Interviewer: A proline on a strand, flanked by arginines, marks this site. The target is a Haloferacaceae protein annotated as a Tat (twin-arginine translocation) pathway signal sequence, and the binder is an antibody Fv.

The target reads: MNRRRFLAALPLGFATGCLGASPFAPNPHPKRVFVAQVDPLPEEFEFRIDAEVRTETVTDDHPATLVLTATNGGDARPVSVATGKCSPFNRSRGRSDGGGLWLYRAGAEPGERPRNRWTRGGDGVRTHPAYGCAMREWAAGETRTYEYGVWDDERTDGYYEPGWYRWRLPVRVGTGEDEREAAWFLKLRVVDAE

The starting Fv reads: VH: EVQLVESGGGLVQPGGSLRLSCAASGFNFIFYDTHWVRQAPGKGLEWVASISGFNFDTSYADSVKGRFTISADTSKNTAYLQMNSLRAEDTAVYYCARKHIFKGVTNKNKNPFYWGQGTLVTVSS VL: DIQMTQSPSSLSASVGDRVTITCRASQSIDNELAWYQQKPGKAPKLLIYSASILGSGVPSRFSGSRSGTDFTLTISSLQPEDFATYYCQQDYDLRWTFGQGTKVEIK

Co-folded model of the target and the binder:
């Protein structure tokens, strides 16, 4: 429920020295995010989603960035990788399982950033009305790229708490009795930066 | 066979608590959003709460926010509605509903919505 | 929240009549609207989803249509078993909302 670790209590409060400011904790603000695991769709789907963290570090100037690349390896056919808006992990589905991180599409405006942290400020409702994005035709070999900022979840205490964070993405291919559906899984790891 | 079965309804005094369960069979939890919908005697349908199968996002009607909590146990394919600080106006039949998460046209032989039979909650002195 | 305005609140009709029930959304919801039939003491039964797609096992005399934010349920030839209350419902997001219902009485 609450995912806070007290590791995220203040940035180093101690001055440098043998006791309080050892090199092992020089800057608790910087974090690193990287892909820990991708569970691909079943091979018979002939549909692949690759994940890459393009910018691994979280700094005052930028969050980490995630890039998903989806490829239809089969014949032209209807495919859905979305459950609301016409992209994976729309705003209503961008939260990690159990909370802790949010994925926001590049160019999204998630809200105010208190203290220049990558945490959505304000008290607005996180559920957003969205157009339905039903299946659409994907050409054979068609590739689409989706870019996200990896943000801290304002509903959990702390700031990019070190740990593991999971997302599930439902994918549907085909129509009628040929319709198949499965989940694609992504796991990100957050660690303190050196 | 697809089934949703609600349980846990009953008579409770104002200020009391009840926990409703919605047990499902024939569903893969991660492909459905689960909703609680209630109907007071002689009244229409009122949405109460929802939980997403994919990221466990929750939403609550304003009338129950802060008093009700929706949760799920994916290993049991079961959703729960914890109802605290119950009031007379919470008296209703409570339905569990599930909606398949994919929008648009689905298999011609399947419905995207499923409903349980309902369970009666009566809040009375 | 998305408001669903349903009309009429009740109507009386004879077997064989064409019946039309309307529902208007307070904002665009694309085609994310369902119609339900509910008989006394029973759970709602899905009739139409995605504005116009007939639910599995639902008789073809039921149909749905959309024009912008206005949605219509039509029963082309009312049957005795169609005596019920009908609801529209948006499923555009997790926060569902329902119309207030239309009671159809058969004379």
């Amino acid at each position: 429920m609450n995912r806070r670790r007290f590791l995220a209590a203040l940035p180093l409060g101690f001055a440098t020295g043998c006791l309080g400011a050892s090199p092992f904790a020089p800057n608790p603000h910087p974090k690193r995010v990287f892909v820990a695991q991708v569970d691909p769709l079943p091979e018979e789907f002939e549909f692949r989603i690759d994940a890459e963290v393009r910018t691994e570090t979280v700094t005052d100037d930028h969050p980490a960035t995630l890039v998903l690349t989806a490829t239809n390896g089969g014949d032209a056919r209807p495919v859905s990788v979305a459950t609301g808006k016409c992209s994976p992990f729309n705003r209503s589905r961008g939260r990690s399982d159990g909370g802790g991180l949010w994925l926001y599409r590049a160019g999204a405006e998630p809200g105010e950033r208190p203290r220049n942290r990558w945490t959505r400020g304000g008290d607005g409702v996180r559920t957003h009305p969205a157009y339905g994005c039903a299946m659409r035709e994907w050409a054979a070999g068609e590739t689409r790229t989706y870019e996200y900022g990896v943000w801290d979840d304002e509903r959990t205490d702390g700031y990019y708490e070190p740990g593991w964070y999971r997302w599930r993405l439902p994918v549907r291919v085909g129509t009628g009795e040929d319709e198949r559906e499965a989940a694609w899984f992504l796991k990100l790891r957050v660690v303190d930066a050196e | 066979e697809v089934q949703l079965v609600e349980s846990g309804g009953g008579l409770v005094q104002p200020g009391g608590s009840l926990r409703l369960s919605c047990a499902a069979s024939g569903f893969n939890f991660i492909f459905y959003d689960t909703h609680w919908v209630r109907q007071a005697p002689g009244k229409g349908l009122e949405w109460v709460a929802s939980i997403s199968g994919f990221n466990f996002d929750t939403s609550y009607a304003d009338s129950v926010k802060g008093r009700f909590t929706i949760s799920a146990d994916t290993s049991k394919n079961t959703a729960y509605l914890q109802m605290n600080s119950l009031r007379a106006e919470d008296t209703a039949v409570y339905y569990c509903a599930r909606k398949h998460i994919f929008k648009g046209v689905t298999n011609k032989n399947k419905n995207p919505f499923y409903w349980g039979q309902g369970t009666l909650v009566t809040v009375s002195s | 929240d998305i408001q669903m305005t349903q009309s009429p609140s009740s109507l009386s009709a004879s077997v064989g009549d064409r019946v039309t029930i309307t529902c208007r959304a307070s904002q665009s919801i694309d085609n994310e609207l369902a119609w339900y039939q509910q008989k006394p003491g029973k759970a709602p039964k899905l009739l139409i989803y995605s504005a116009s797609i007939l639910g599995s096992g639902v008789p073809s005399r039921f149909s749905g249509s959309r024009s912008g934010t206005d949605f219509t349920l039509t029963i082309s030839s009312l049957q005795p078993e169609d005596f019920a209350t009908y609801y529209c419902q948006q499923d555009y997001d997790l926060r569902w909302t329902f119309g207030q219902g239309t009671k159809v009485e058969i004379k």

How does it sit?

Designer: Its heavy-chain loops gather around that proline, P170, reaching R168, R172 and E181. H: and L: mark the binder's heavy and light chains, each numbered sequentially, and unprefixed residues are the target's. Every structure, and every gain, loss or tie, is computed rather than measured.

Interviewer: Is the mutant with H:F31D, H:F56L and H:V105L predicted to bind less well than the start?

Designer: Yes, far less well, and it has no reliable pose. H:F31, in CDR-H1, lay against P170, E181 and A182, while the other two residues only grazed the target. Aspartate would put a negative charge near E181, but the mutations can't be judged separately. The start remains the working design.

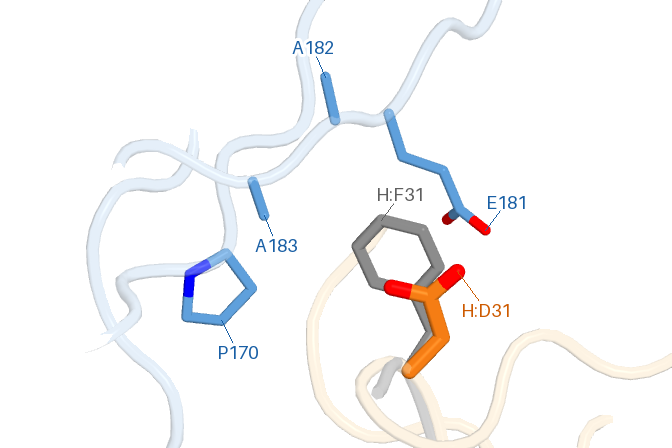
H:F31D laid onto the earlier pose near P170, E181 and A182, with the old side chain gray, the new one orange and target residues blue. Here and below, any dashes link polar atoms that lie close in one sampled model; the text follows the consensus of the predictions, so the two can differ.

Interviewer: What's the verdict on H:N107H, in CDR-H3?

Designer: Unfavourable, with weaker predicted binding. The asparagine hydrogen-bonded to the backbone of G176, and its own backbone bonded to E179. Histidine merely brushes G176, so the ring probably fits this loop less well than the small amide.

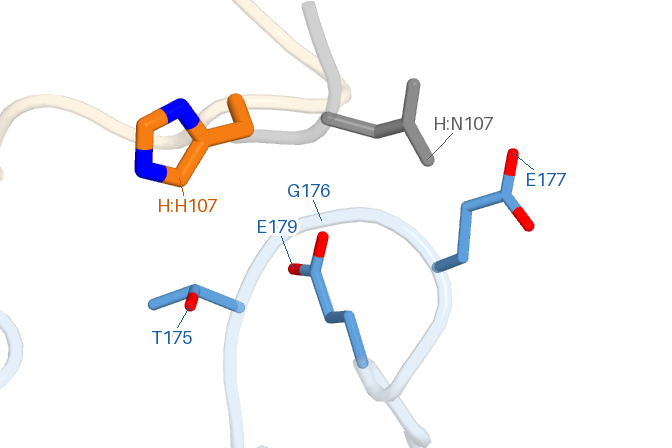
H:N107H beside G176 and E179.

Interviewer: Tell me whether H:F56Y, in CDR-H2, leaves predicted binding better or worse.

Designer: Neither; it looks about equal. Tyrosine rests against R168, which phenylalanine only skimmed, and H:K103 picks up C133. The added contact brings no evident benefit, so H:F56 stays.

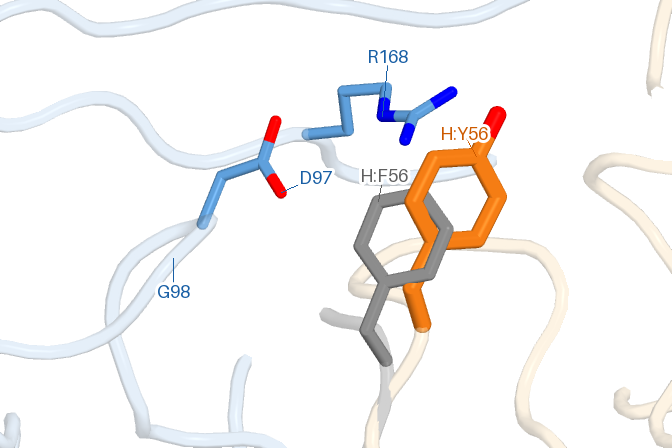
H:F56Y with D97, G98 and R168.

Interviewer: Does the L:D30Y mutant bind less well in the model?

Designer: No, just as well. Neither side chain at this CDR-L1 position keeps a steady hold on the target, which probably explains the tie. H:N55 gains a hydrogen bond to the backbone of R95, but the mutation isn't kept.

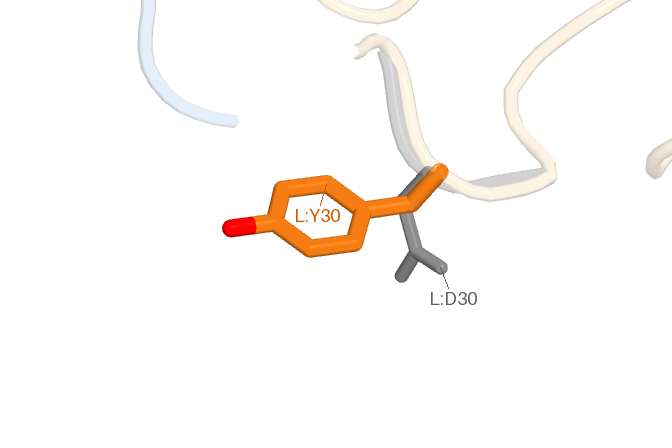
L:D30Y, with the old binder laid onto the new pose and no target residue close enough to draw.

Interviewer: What's the verdict on H:D57Q with H:I101P and H:T106V?

Designer: Strongly unfavourable: predicted binding is far weaker, and the placement is uncertain. H:I101, in CDR-H3, leaned on P170. H:D57 lightly touched S92 and R95, as H:T106 did R172 and E179. Proline restricts the backbone and might distort the loop, though either other mutation could contribute.

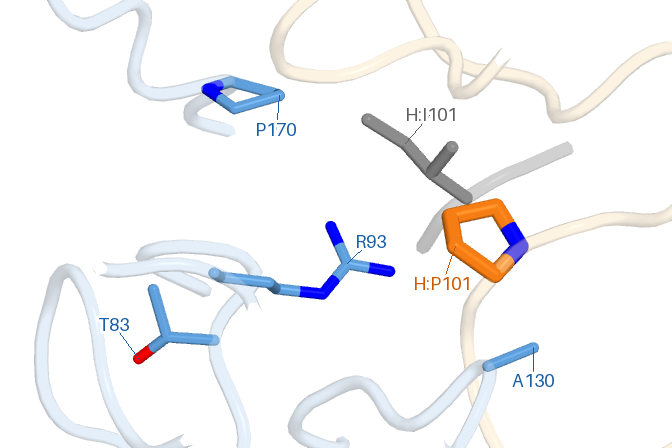
H:I101P with T83, R93, A130 and P170.

Interviewer: Do H:I30T, H:F31I and H:S52M together leave predicted binding better or worse?

Designer: Much worse, with no trustworthy pose. H:I30 lay against R168, H:F31 covered the P170 patch, and H:S52 just reached R93. Shrinking neighbouring hydrophobic side chains could loosen CDR-H1, or methionine could crowd R93; this mutant can't tell us which.

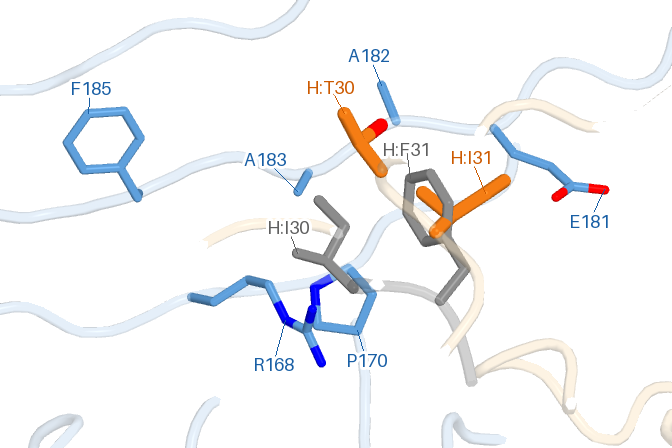
H:F31I and H:I30T near R168, P170, E181 and A182.

Interviewer: Is the mutant with H:D57Y, H:F102Y and H:K103I expected to bind less well?

Designer: No, it's expected to bind better, and it becomes the working design. In CDR-H2, H:Y57 spreads over S92, R95, W102 and R155 and hydrogen-bonds to R155, where aspartate made only glancing contact. In CDR-H3, H:Y102 keeps S80 and P170, trades V171, R172 and E181 for V81 and T83, and bonds to the backbone of P170. H:I103 loses the lysine's contacts with G132 and R172 and just brushes Y131. Tyrosine's mix of ring and hydroxyl plausibly suits both spots, but the pose shifts too, and the credit belongs to the set.

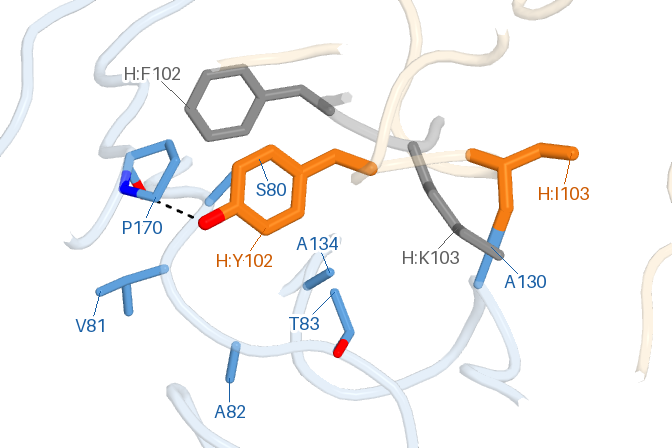
H:F102Y and H:K103I with S80, V81, T83, A134 and P170.

Interviewer: What's the verdict on H:F54S, in CDR-H2?

Designer: Favourable: predicted binding improves, and the serine is carried forward. Phenylalanine pressed against R93, R168 and P170. Serine keeps the P170 contact and the hydrogen bond from its own backbone to R168, while H:I30 settles onto P170. The ring seems dispensable, although the contacts don't fully explain the gain.

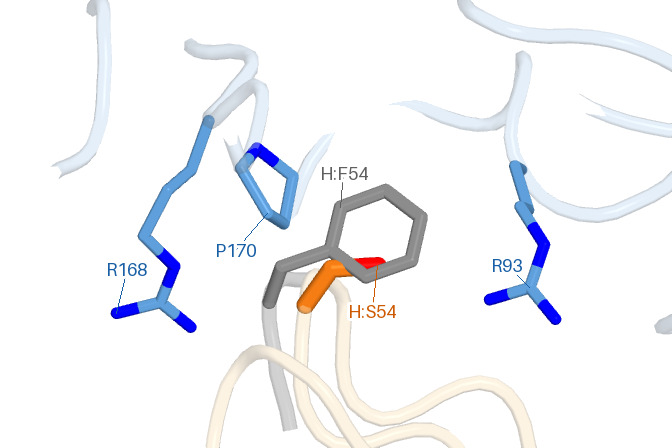
H:F54S among R93, R168 and P170.

Interviewer: Tell me whether H:F31R, H:D33Q and H:Y102I leave predicted binding better or worse.

Designer: Far worse, and the model can't place the binder with confidence. This removes both the H:F31 and H:Y102 rings from P170, along with the tyrosine's hydrogen bond. It also takes away the charge of H:D33, in CDR-H1, which by now forms a salt bridge with R93. Any of those losses could matter.

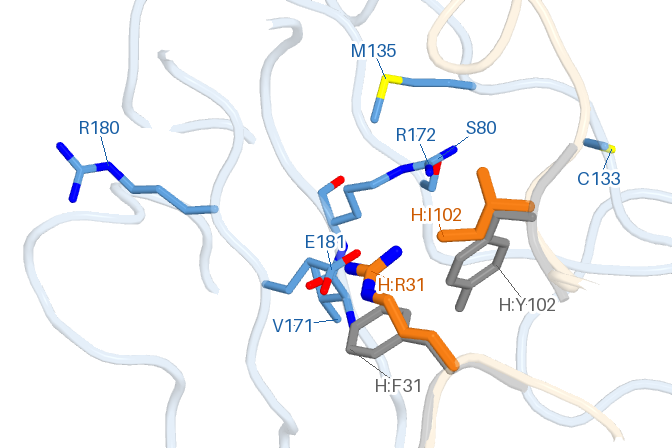
H:Y102I and H:F31R laid onto the earlier pose, near S80, V171, R172 and E181.

Interviewer: Does H:H100Y, in CDR-H3, give a mutant predicted to bind less well?

Designer: No, better, so it joins the working design. Histidine had only a faint hold on R172 and E181. Tyrosine lies against R172 and hydrogen-bonds to E181, probably helped by its longer reach. Elsewhere, H:D33 and H:H35 gain hydrogen bonds to Y131, while L:Y92 lets go of R91.

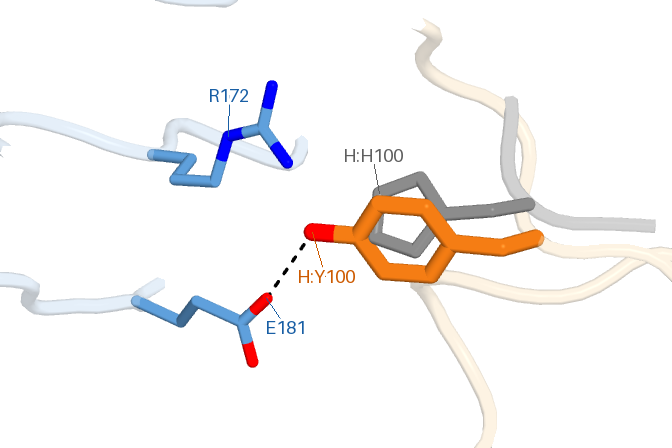
H:H100Y with R172 and E181.

Interviewer: What's the verdict on H:D33G?

Designer: Very unfavourable, with much weaker predicted binding and no dependable pose. The aspartate paired with R93 while packing against Y131 and hydrogen-bonding to it. Glycine has no side chain for either job. This mutation comes alone, so it points to H:D33 as an anchor.

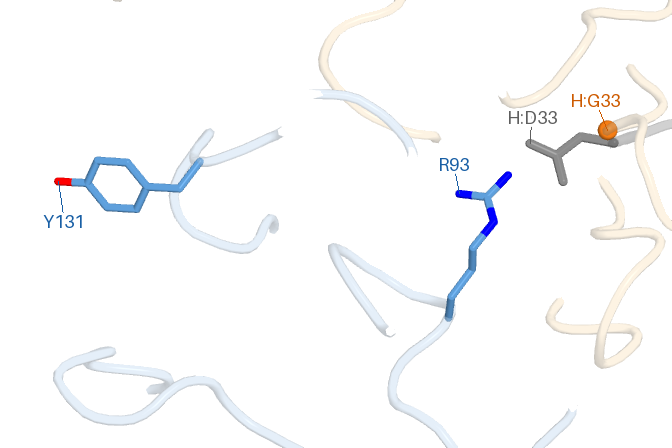
H:D33G beside R93 and Y131.

Interviewer: Do H:I30L, H:Y100E and L:R95K leave modelled binding better or worse?

Designer: Worse. H:L30 keeps P170 and A183 and adds R168, while L:K95, in CDR-L3, loses the arginine's light touch on V125. H:E100 makes a salt bridge with R172, but gives up the ring packing and the bond to E181, and H:Y102 slips off V81 and A82. Glutamate may sit uneasily near E181, though its effect isn't isolated.

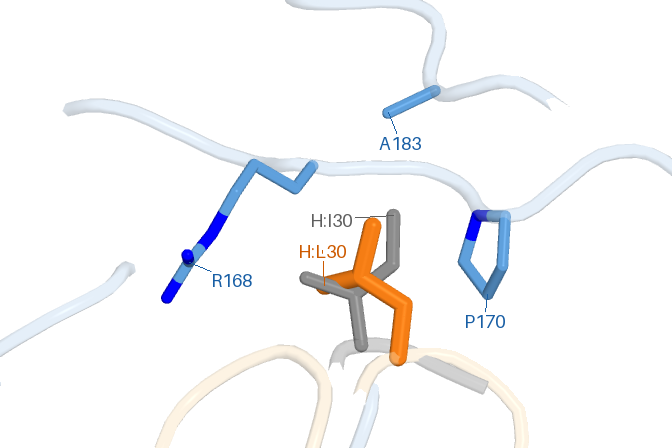
H:I30L with R168, P170 and A183.

Interviewer: Is the H:S54Q mutant predicted to bind less well than the working design?

Designer: No, about as well, and serine stays. Glutamine keeps P170 and the backbone bond to R168, adds a bond to that arginine's own backbone, and reaches R93. Since it matches serine, smallness alone is unlikely to explain the advantage over phenylalanine. The spot may simply prefer a polar side chain.

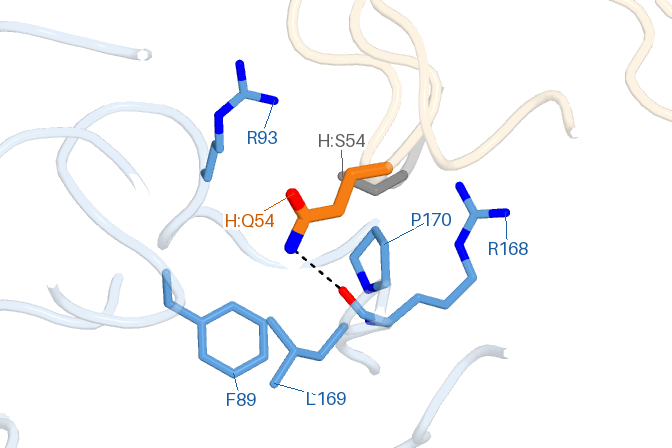
H:S54Q with R93, R168, L169 and P170.

Interviewer: What's the verdict on H:Y57D, H:Y102F and H:I103K, which restore starting residues?

Designer: Sharply unfavourable: predicted binding is far weaker. H:D57 forms salt bridges with R95 and R155, but loses the tyrosine's broad packing. H:F102 loses V81, A82, T83 and the bond to P170. H:K103 keeps the isoleucine's current contacts with G132, C133 and R172 and adds A134. H:D33 also loses its bond to Y131. The new charge pairs apparently don't compensate, which supports the earlier trio as a group.

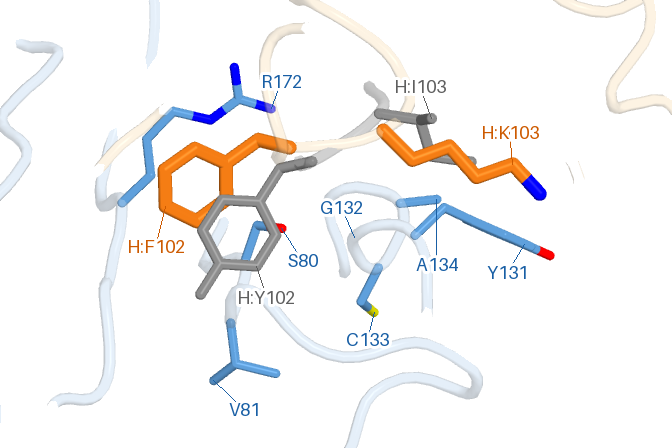
H:Y102F and H:I103K with S80, V81, G132, C133 and R172.

Interviewer: Tell me whether H:K99G, at the base of CDR-H3, leaves predicted binding better or worse.

Designer: Much worse. Lysine lay against Y131, and glycine makes no lasting contact. H:D33 loses Y131 too, despite new light-chain contacts with R91. The long side chain probably helps organise the pocket around Y131, and glycine may also loosen the loop.

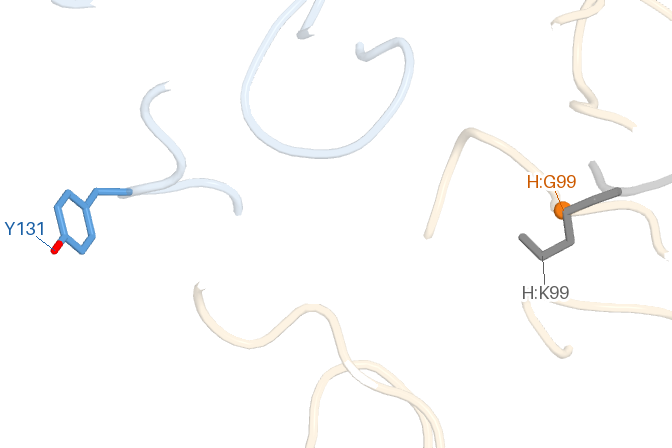
H:K99G next to Y131.

Interviewer: Does the H:F31Y mutant bind less well in the model?

Designer: Yes, far less well. Tyrosine keeps P170 and E181 and hydrogen-bonds to the backbone of A182, but leaves V171. The pose shifts, H:I30 comes off P170 and A183, and H:D33 loses its bond to Y131. Accommodating the hydroxyl seems to disturb the rest of the fit.

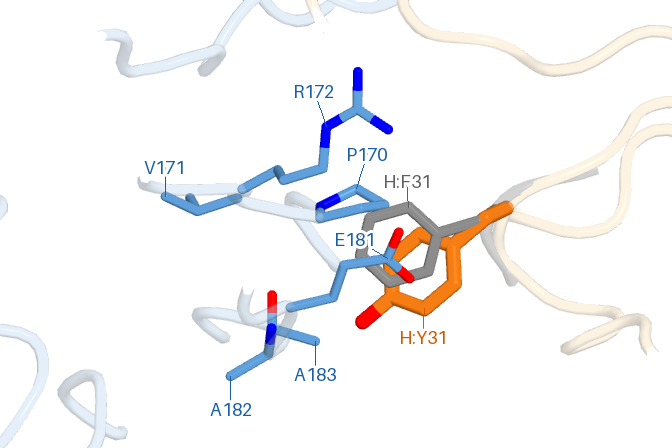
H:F31Y with P170, V171, E181 and A182.

Interviewer: Which design comes out best overall?

Designer: The one carrying H:F54S, H:D57Y, H:H100Y, H:F102Y and H:K103I, with the light chain unchanged. It's predicted to bind far better than the start, and its modelled interface is confident.

Its sequence is: VH: EVQLVESGGGLVQPGGSLRLSCAASGFNFIFYDTHWVRQAPGKGLEWVASISGSNFYTSYADSVKGRFTISADTSKNTAYLQMNSLRAEDTAVYYCARKYIYIGVTNKNKNPFYWGQGTLVTVSS VL: DIQMTQSPSSLSASVGDRVTITCRASQSIDNELAWYQQKPGKAPKLLIYSASILGSGVPSRFSGSRSGTDFTLTISSLQPEDFATYYCQQDYDLRWTFGQGTKVEIK

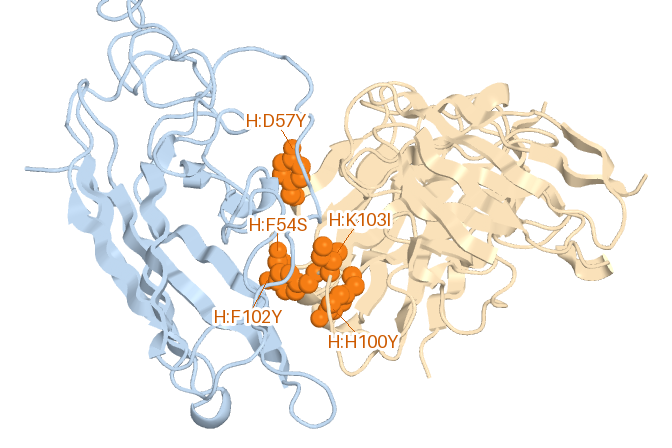
The whole final complex, with the target pale blue, the binder pale orange and the side chains that differ from the start as orange spheres.

Interviewer: So what does this target want from a binder?

Designer: The predictions favour hydrophobic cover on P170, from H:I30, H:I101 and phenylalanine at H:31. Around Y131, they favour aspartate at H:33, paired with R93, and the long lysine at H:99, with H:H35 and CDR-L3 alongside.

They favour tyrosine where both ring and hydroxyl find partners: at H:100, facing R172 and E181, and at H:57 and H:102, facing R155 and P170. The latter two are supported only together with isoleucine at H:103. At H:54 they prefer a polar residue, serine or glutamine, with its backbone bonded to R168.

They argue against glycine at H:33 or H:99, tyrosine at H:31 and, judging from the starting design, histidine at H:107. An extra hydrogen bond or salt bridge is no guarantee of better predicted binding, especially when the packing around P170 or Y131 suffers for it.